# Fitting a nanobody to an aminotransferase

A glycine, the one residue with no side chain, sits between a leucine and a phenylalanine in a loop of our site. The target is an aminotransferase class I/II-fold pyridoxal phosphate-dependent enzyme from Enterobacteriaceae, and the binder is a nanobody of 114 residues.

Target sequence: MQQCPLVSAQRDMMSAQLTALGFRVAPSCANFLFFDCGQPAAELAQRLLCDGVIIKPWREKGYEHWIRVSVGNEQDNQQFIRSLKRILAEDAA

Starting nanobody: QVQLVETGGGLVQPGGSLRLSCTASGFKFSKAQMTWYRQAPGKQRELVAVIFSYGGSTNYTDSVRGRFTISRDNTKNMVYLQMNSLKPEDTAVYYCNVVYSDSWGQGTQVTVSS

In silico complex, binder last:
């Protein structure tokens, strides 16, 4: 990672949390993660936006389930994970 | 409230096959992302396979990819794990769950031994 140590640690923690939710996470040395969310990414992105969480859904053919999420500070990263878990739990409730 | 009942475990020789079943209740099964986990003695519980609620998409941990197949039947609220080419390293108690629940079933023991 060419970013500061805090960004690398947060990236690794986010990657582990996404993997624990069952998502396929692409390897990254950057300040973002790219993962397959298992559902239409544009729709999930809109739901995350309603919680104030901004991510980039991939729109290229063959990648419609893929999301790019920037690695931020701990608070922003935790909000992303919490909102994602809440959305998944609400669907099942 | 979430209830999960795992069945289908047993003793099998290396190279053998088993099919695990999980009956789920207490949540909207057809909308839920369902996951199989396993826990070997002295180790932490690990994710094995996931089946998403949309489109039947699946994902697997690398050590089982190509050998295990997760599937679901939304009409019966059941999730399955077909385990082929079993190895001693697959010996564990297997649990199913909805990925965000802290409620666990009893699990089902799989033992791969000659």
């Amino acid at each position: 990672m060419q970013q500061c140590p805090l960004v690398s640690a947060q990236r690794d923690m986010m990657s582990a949390q996404l993997t624990a939710l069952g998502f396929r996470v692409a390897p990254s040395c950057a300040n973002f993660l790219f993962f397959d969310c298992g559902q239409p990414a544009a729709e999930l992105a809109q739901r995350l936006l309603c919680d104030g969480v901004i991510i980039k859904p991939w729109r290229e053919k063959g990648y419609e389930h893929w999301i790019r999420v920037s690695v931020g500070n701990e608070q922003d990263n935790q909000q992303f994970i919490r909102s994602l878990k809440r959305i998944l739990a609400e669907d099942a409730a | 409230q979430v209830q999960l009942v795992e069945t289908g475990g047993g003793l099998v020789q290396p190279g053998g096959s088993l099919r695990l079943s999980c009956t789920a209740s207490g949540f909207k099964f057809s909308k839920a992302q369902m996951t199989w986990y396993r826990q070997a003695p002295g180790k932490q519980r690990e994710l094995v396979a996931v089946i998403f609620s949309y489109g039947g998409s699946t994902n697997y941990t690398d050590s089982v990819r190509g050998r295990f197949t997760i599937s679901r039947d939304n009409t019966k609220n059941m999730v399955y794990l077909q385990m082929n080419s079993l190895k001693p390293e697959d010996t564990a108690v297997y649990y199913c769950n909805v990925v965000y629940s802290d409620s666990w079933g009893q699990g089902t023991q799989v033992t791969v031994s000659s």

Residues are numbered sequentially along each chain, not by an antibody scheme. The site comprises the target's Gly22 loop, loop residues around Gly38 and His65, and the helix leading to the end of the chain at Ala93. The nanobody meets it with three loops, CDR1, CDR2 and CDR3.

Every structure and outcome here comes from computation, with nothing measured in the laboratory. Each round alters the parent, the best design so far, and is judged against it.

## CDR2 and the target's loops

The binder's Phe52 lies against the target's Phe23 and Gly38. What happens with Phe52→Ser?

Predicted affinity is far lower, and the variant has no reliable placement on the target. A small hydroxyl group probably cannot replace the broad nonpolar face of the ring.

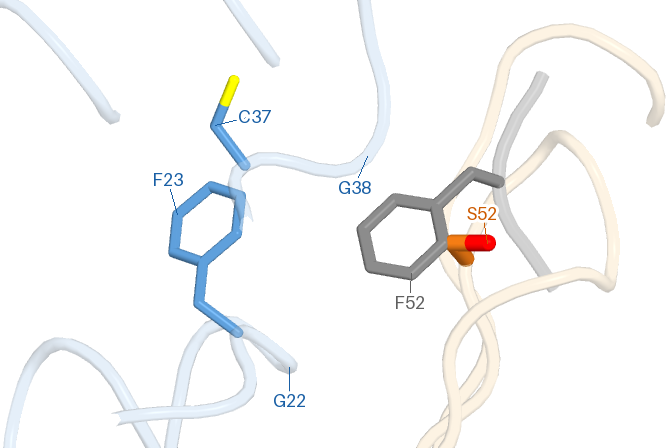
Phe52→Ser, with the old side chain in gray, the new one in orange and the target's Gly22, Phe23, Cys37 and Gly38 in blue. Here and below, any dashes link polar atoms that lie close in one sampled model; some don't hold up in repeat predictions, and the text doesn't count them.

The binder's Asn59 hydrogen-bonds to the backbone of the target's Gly22 and rests against Arg24. How does Asn59→Trp fare?

It scores far below the parent, and no trustworthy complex emerges. Tryptophan likely forfeits the hydrogen bond while crowding a spot that suits a compact amide.

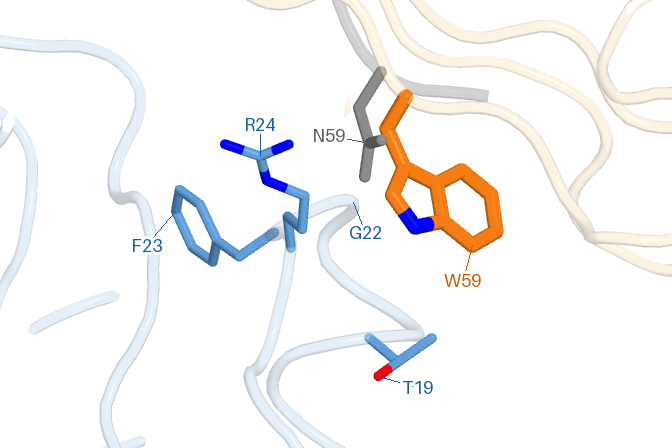
Asn59→Trp beside the target's Thr19, Gly22, Phe23 and Arg24.

Val50 of the binder covers that same target glycine. What would you expect of Val50→Glu?

The change is predicted to be severely damaging, leaving the binding geometry uncertain. A plausible reason is that a carboxylate must shed water to sit here, and glycine offers no positive charge in return.

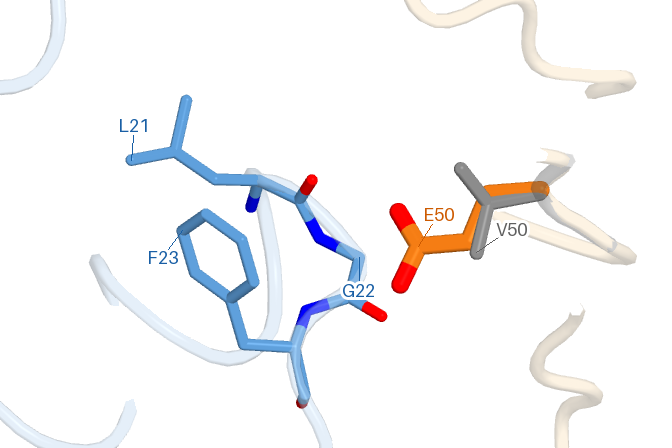
Val50→Glu, overlaid on the parent's pose, with the target's Leu21, Gly22 and Phe23.

The binder's Ser57 only grazes the target's Gly38 and His65. Does Ser57→Gly make a difference?

Predicted affinity is about the same, so the parent stays. Glycine makes no lasting contact with the target, which suggests that serine's light touch contributes little in this design.

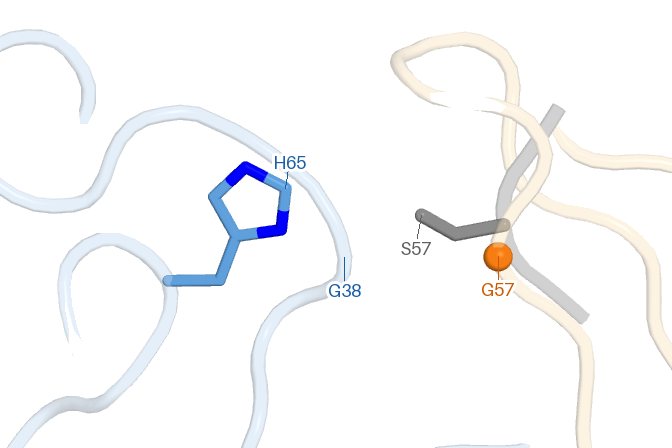
Ser57→Gly near the target's Gly38 and His65.

Tyr54 of the binder leans on the target's Gln39, Pro40 and His65. What does Tyr54→His do?

It is predicted to be tolerated, with no clear gain, and is not adopted. The smaller ring still reaches Gln39 and Pro40, so the missing contact with His65 seems to matter little.

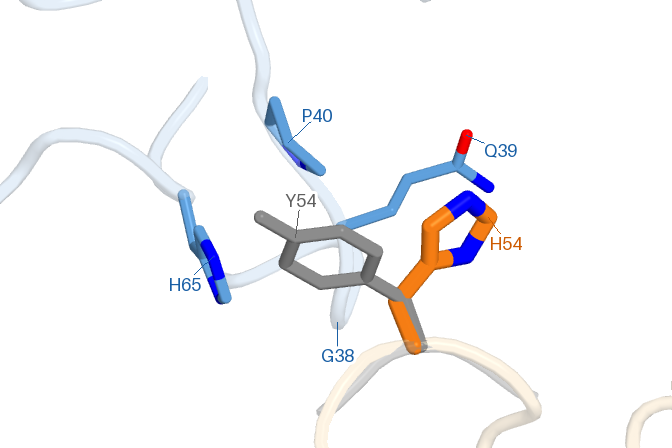
Tyr54→His among the target's Gly38, Gln39, Pro40 and His65.

## CDR1, CDR2 and the end of the target chain

In CDR1, Lys28 lies along the target's Ala92 and Ala93 and hydrogen-bonds to the backbone of each, while Ser53 in CDR2 has no consistent partner. What if Lys28→Arg and Ser53→Gly arrive together?

This design is predicted to bind more tightly, and both changes pass into a new parent. Arg28 keeps the main-chain hydrogen bond and packing with Ala92, but gives up Ala93 and bonds to the backbone of the target's Glu90 and Asp91. The binder's Phe27 and Ala32 now touch Ala92, and its Tyr54 leaves the target's His65 and bonds to Arg47.

Arginine's several hydrogen-bond donors may suit the carbonyls at the end of a helix. Gly53 has no steady partner either, yet could let its loop settle differently, so we cannot credit one change alone.

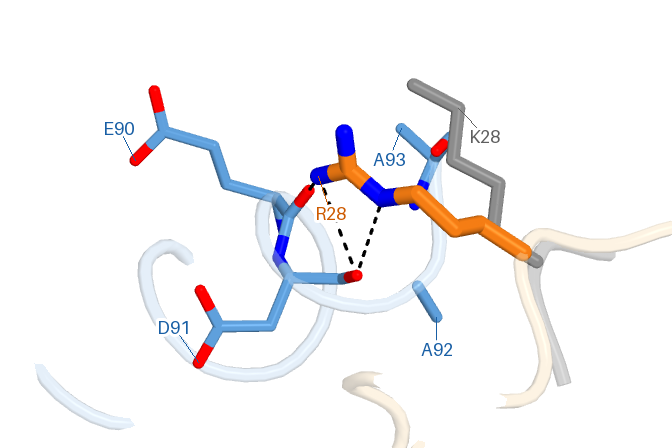
Lys28→Arg alongside the target's Glu90, Asp91, Ala92 and Ala93.

The binder's Ala32 now sits against the target's Ala92. Where does Ala32→Pro take us?

The modelled interaction gets weaker. Proline touches both Asp91 and Ala92, but the binder loses the hydrogen bonds from Arg28 to Glu90 and Asp91 and from Tyr54 to Arg47. Its rigid ring may shift the way the loops meet the target.

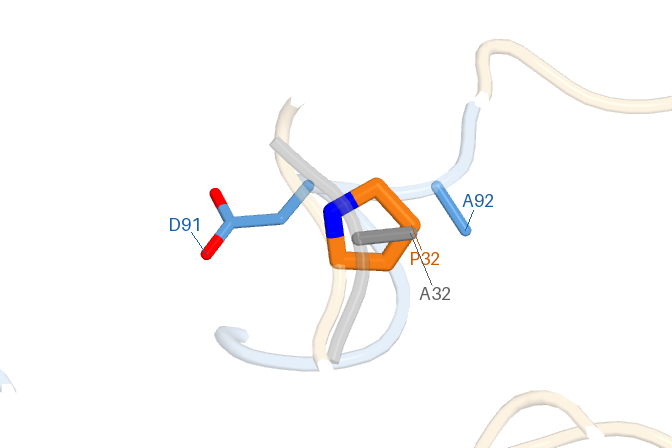
Ala32→Pro facing the target's Asp91 and Ala92.

Next door in CDR1, Gln33 hydrogen-bonds to the backbone of the target's Leu21. What follows from Gln33→Arg?

The variant is predicted to bind much more weakly and cannot be positioned with confidence. Arginine can donate hydrogen bonds too, but its length and charge probably fit poorly in this rather nonpolar corner.

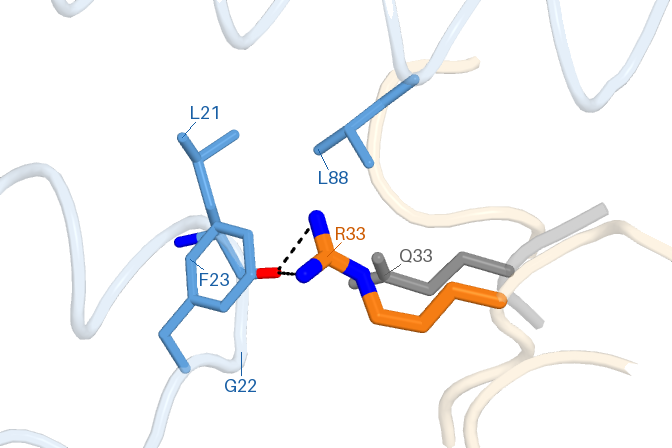
Gln33→Arg with the target's Leu21, Gly22, Phe23 and Leu88.

In this parent, Tyr54 contacts the target's Gln39, Pro40 and Asp91, with hydrogen bonds to Arg47 and Asp91. How does the design respond to Tyr54→Ser?

It scores about level with the parent, which is retained. Serine merely brushes the target's Gly38 and Gln39, and the binder's Arg28 loses its bonds to Glu90 and Asp91. Apparently neither the ring nor those bonds are essential, a reason to be cautious about reading affinity from contacts.

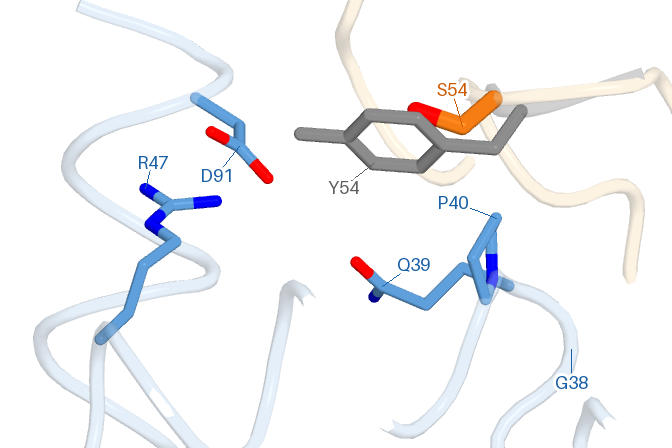
Tyr54→Ser amid the target's Gly38, Gln39, Pro40, Arg47 and Asp91.

Back in CDR1, Phe27 rests on the target's Ala92, and Lys31 just reaches its Asp91. What is the joint effect of Phe27→Ser and Lys31→Arg?

Together they are predicted to be highly damaging. Arg31 forms a salt bridge with Asp91 but also approaches the target's positive Arg47, while Ser27 only skims Ala92 and Ala93. The binder's Val98 picks up a contact with Ala92, yet Arg28 loses its hydrogen bonds to Glu90, Asp91 and Ala92. Lost aromatic packing, charge repulsion or both could be responsible.

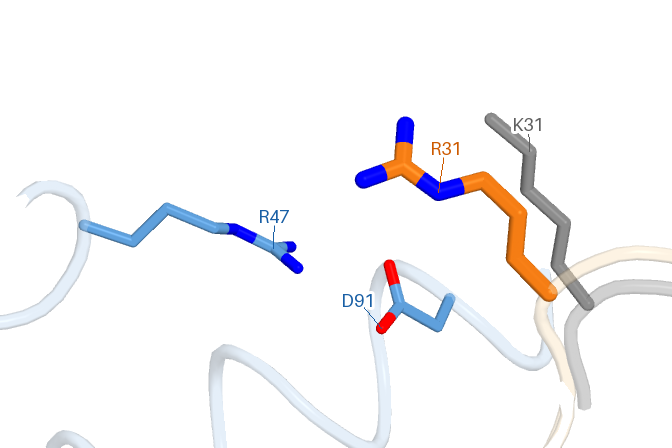
Lys31→Arg near the target's Arg47 and Asp91.

Ser57 in CDR2 lies against the target's Gly38 in this parent. What about Ser57→Tyr?

Predicted affinity is lower. Tyrosine keeps Gly38 and adds packing and a hydrogen bond with the target's His65, but the binder's Arg28 lets go of Glu90 and Asp91, and its Tyr54 of Arg47. Making room for the ring may nudge the rest of the interface out of position.

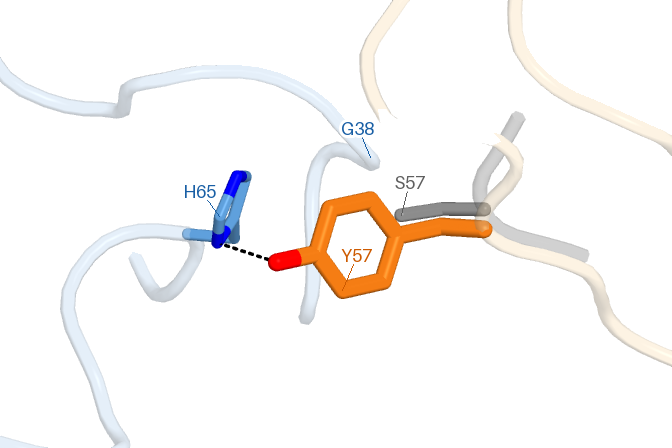
Ser57→Tyr next to the target's Gly38 and His65.

Return to the binder's Ala32, tucked against the target's Ala92. What do you make of Ala32→Trp?

The modelled interaction gets far weaker, with no dependable bound arrangement. Since proline also scores below alanine, the likely lesson is that this position has little room to spare.

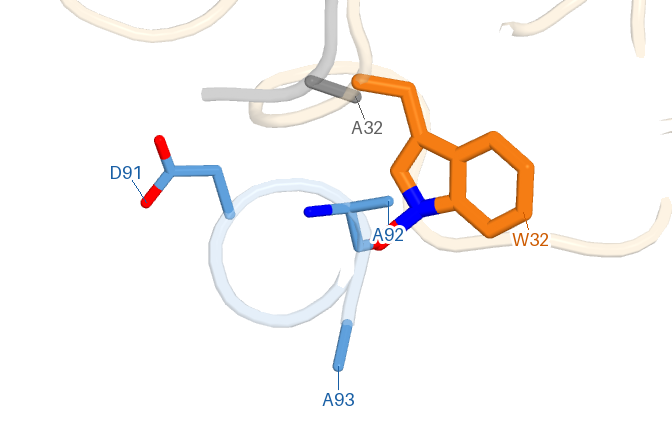
Ala32→Trp beside the target's Asp91, Ala92 and Ala93.

The binder's Tyr54 still spans the target's Gln39, Pro40, Arg47 and Asp91. How does Tyr54→Thr compare?

Predicted affinity hardly moves, and tyrosine stays. Threonine makes only glancing contact with the target's Gly38. As with serine, the contacts do not explain why so much can go at no apparent cost.

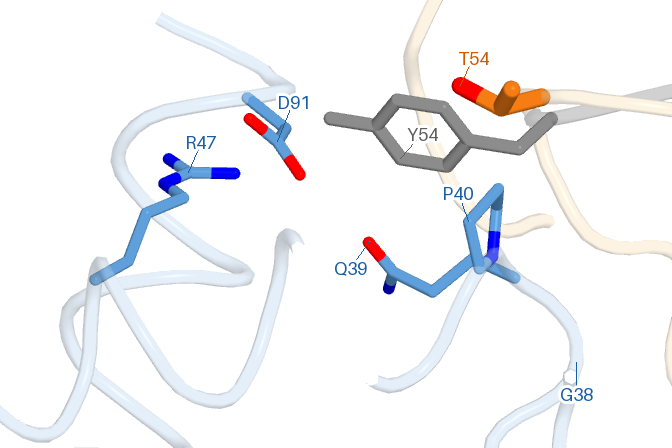
Tyr54→Thr with the target's Gly38, Gln39, Pro40, Arg47 and Asp91.

Arg28 of the binder lies on the target's Ala92 and bonds to the backbone of Glu90, Asp91 and Ala92. What comes of Arg28→Leu?

This variant scores far below the parent. Leucine retains only the main-chain bond to Ala92, and the binder's Tyr54 loses its bond to Arg47. A shorter, branched side chain without donors probably cannot follow the end of the target chain as arginine does.

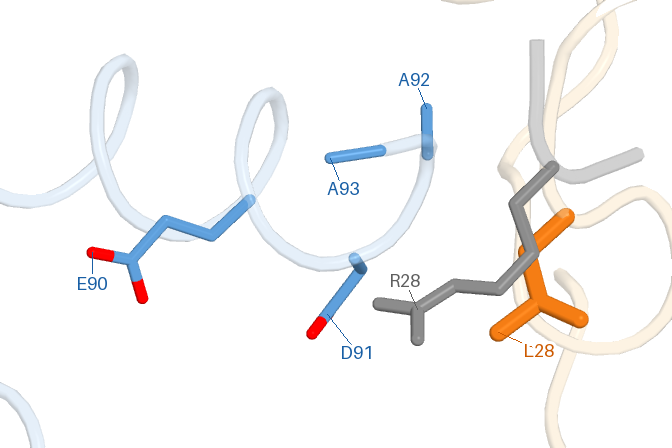
Arg28→Leu along the target's Glu90, Asp91, Ala92 and Ala93.

The binder's Phe52 now covers the target's Phe23, Cys37 and Gly38. What should we expect from Phe52→Asp?

Binding is predicted to be much weaker, and the complex has no well-defined geometry. Both small polar replacements behave alike, suggesting that this patch needs a large hydrophobic cover.

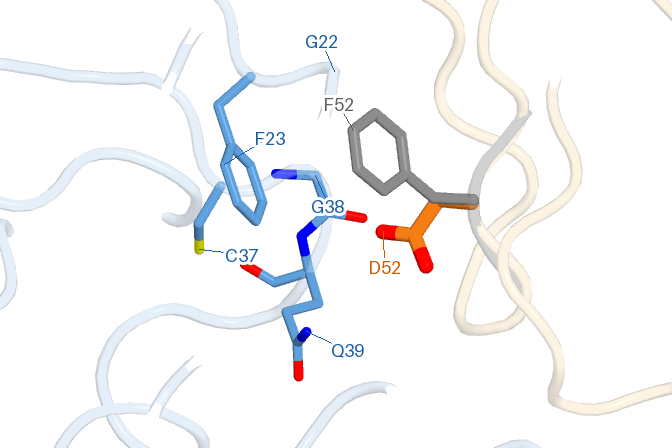
Phe52→Asp, overlaid on the parent's pose, with the target's Gly22, Phe23, Cys37, Gly38 and Gln39.

## All three loops along the target's terminal helix

In CDR3, Tyr100 contacts the target's Ala89; its starting hydrogen bond to the Leu88 backbone is absent in this parent. Does Tyr100→Phe matter?

The change is predicted to be tolerated but no better, and the parent stands. Phenylalanine meets the target's Leu21, Lys85, Leu88 and Ala89, while the binder's Phe27 slips off Ala92. The hydroxyl appears dispensable, and wider contact alone brings no evident benefit.

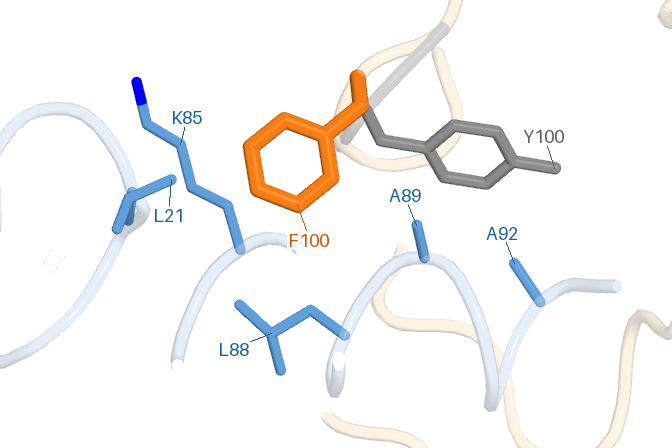
Tyr100→Phe among the target's Leu21, Lys85, Leu88, Ala89 and Ala92.

The binder's Tyr54 lies against the target's Gln39, Pro40 and Asp91 and bonds to Arg47 and Asp91. What does Tyr54→His do in this parent?

It is predicted to be advantageous, and His54 is carried forward. Histidine keeps just the Gln39 contact and the hydrogen bond to Asp91, which its compact ring perhaps makes with better geometry. The same change is neutral in the starting design, so its value seems to depend on the setting created by Arg28 and Gly53.

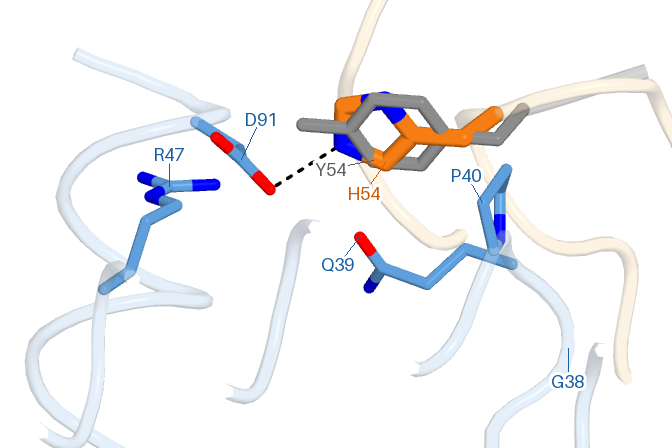
Tyr54→His beside the target's Gly38, Gln39, Pro40, Arg47 and Asp91.

In the new parent, Arg28 still rests on the target's Ala92 and bonds to the backbone from Glu90 to Ala92. How does Arg28→Met turn out?

The variant is predicted to bind more weakly, so arginine remains. Methionine preserves the packing and main-chain bond with Ala92 but lacks the bonds to Glu90 and Asp91. The penalty is milder than leucine's, though against a different parent, hinting that both an unbranched shape and a polar, charged tip help.

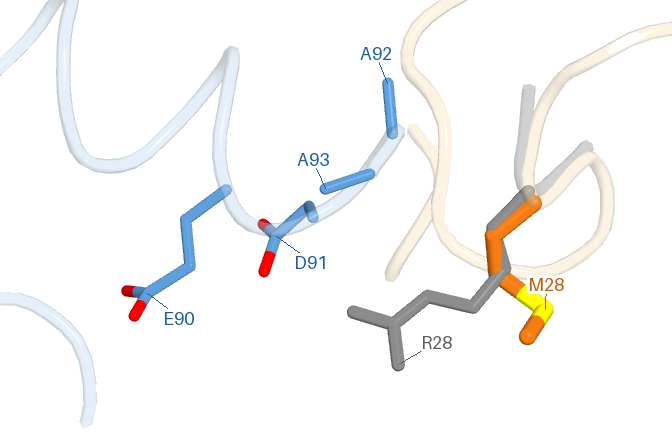
Arg28→Met with the target's Glu90, Asp91, Ala92 and Ala93.

The binder's Tyr100 now touches the target's Lys85 and Ala89. What happens with Tyr100→Leu?

Predicted affinity is higher, and the change is kept. Leucine holds on to Lys85 and trades Ala89 for the target's Leu21. Phenylalanine reaches Leu21 too, without a gain in the earlier parent, so the advantage may lie in how a smaller aliphatic side chain fits between Leu21 and the hydrocarbon stem of Lys85.

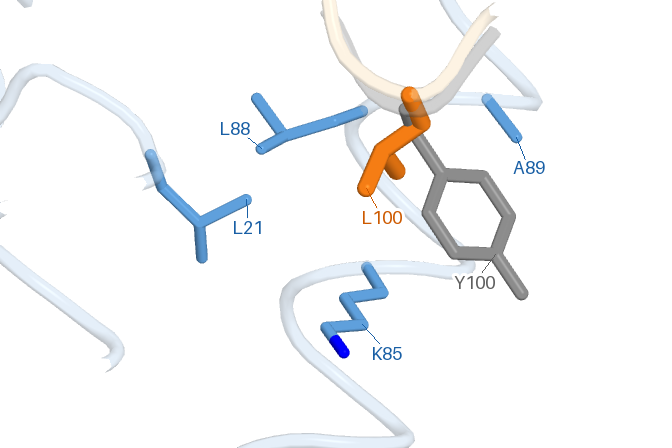
Tyr100→Leu against the target's Leu21, Lys85, Leu88 and Ala89.

## The whole interface

The best design overall carries Lys28→Arg, Ser53→Gly, Tyr54→His and Tyr100→Leu. It is predicted to bind far more tightly than the starting nanobody, and its interface is modelled with confidence.

Final sequence: QVQLVETGGGLVQPGGSLRLSCTASGFRFSKAQMTWYRQAPGKQRELVAVIFGHGGSTNYTDSVRGRFTISRDNTKNMVYLQMNSLKPEDTAVYYCNVVLSDSWGQGTQVTVSS

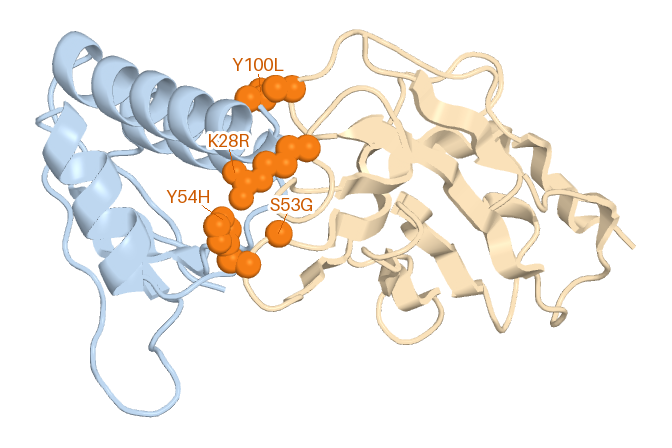
The final complex, with the target in pale blue, the binder in pale orange and the side chains that differ from the start as orange spheres.

So what does this target want from a binder? Around its Gly22 loop, the predictions favor nonpolar cover combined with neutral hydrogen bonds to the backbone. The binder's Val50 and aromatic Phe52 supply the cover, and the amides of Gln33 and Asn59 supply the bonds. Every replacement tried at these positions is predicted to be very damaging, although all are drastic and gentler ones remain untested.

At the target's Ala92, they favor a small residue at binder position 32 and arginine at 28, with Phe27 and Lys31, tested only as a pair, left in place. Arg28 keeps its packing and main-chain bond with Ala92 in the final model, whereas its bonds to Glu90 and Asp91 are absent, so those are unlikely to be the whole reason for the preference.

Near the target's Leu21 and terminal helix, the favored binder residues are aliphatic, with Leu100 beside Val99. Binder position 54 is forgiving, though histidine bonded to the target's Asp91 does best once Arg28 and Gly53 are present, and position 57 is best kept small.

The predictions argue against charge at binder positions 33, 50 and 52, bulky rings at 32, 57 and 59, proline at 32 and nonpolar replacements at 28. They favor a new hydrogen bond or salt bridge only when the rest of the interface can accommodate it.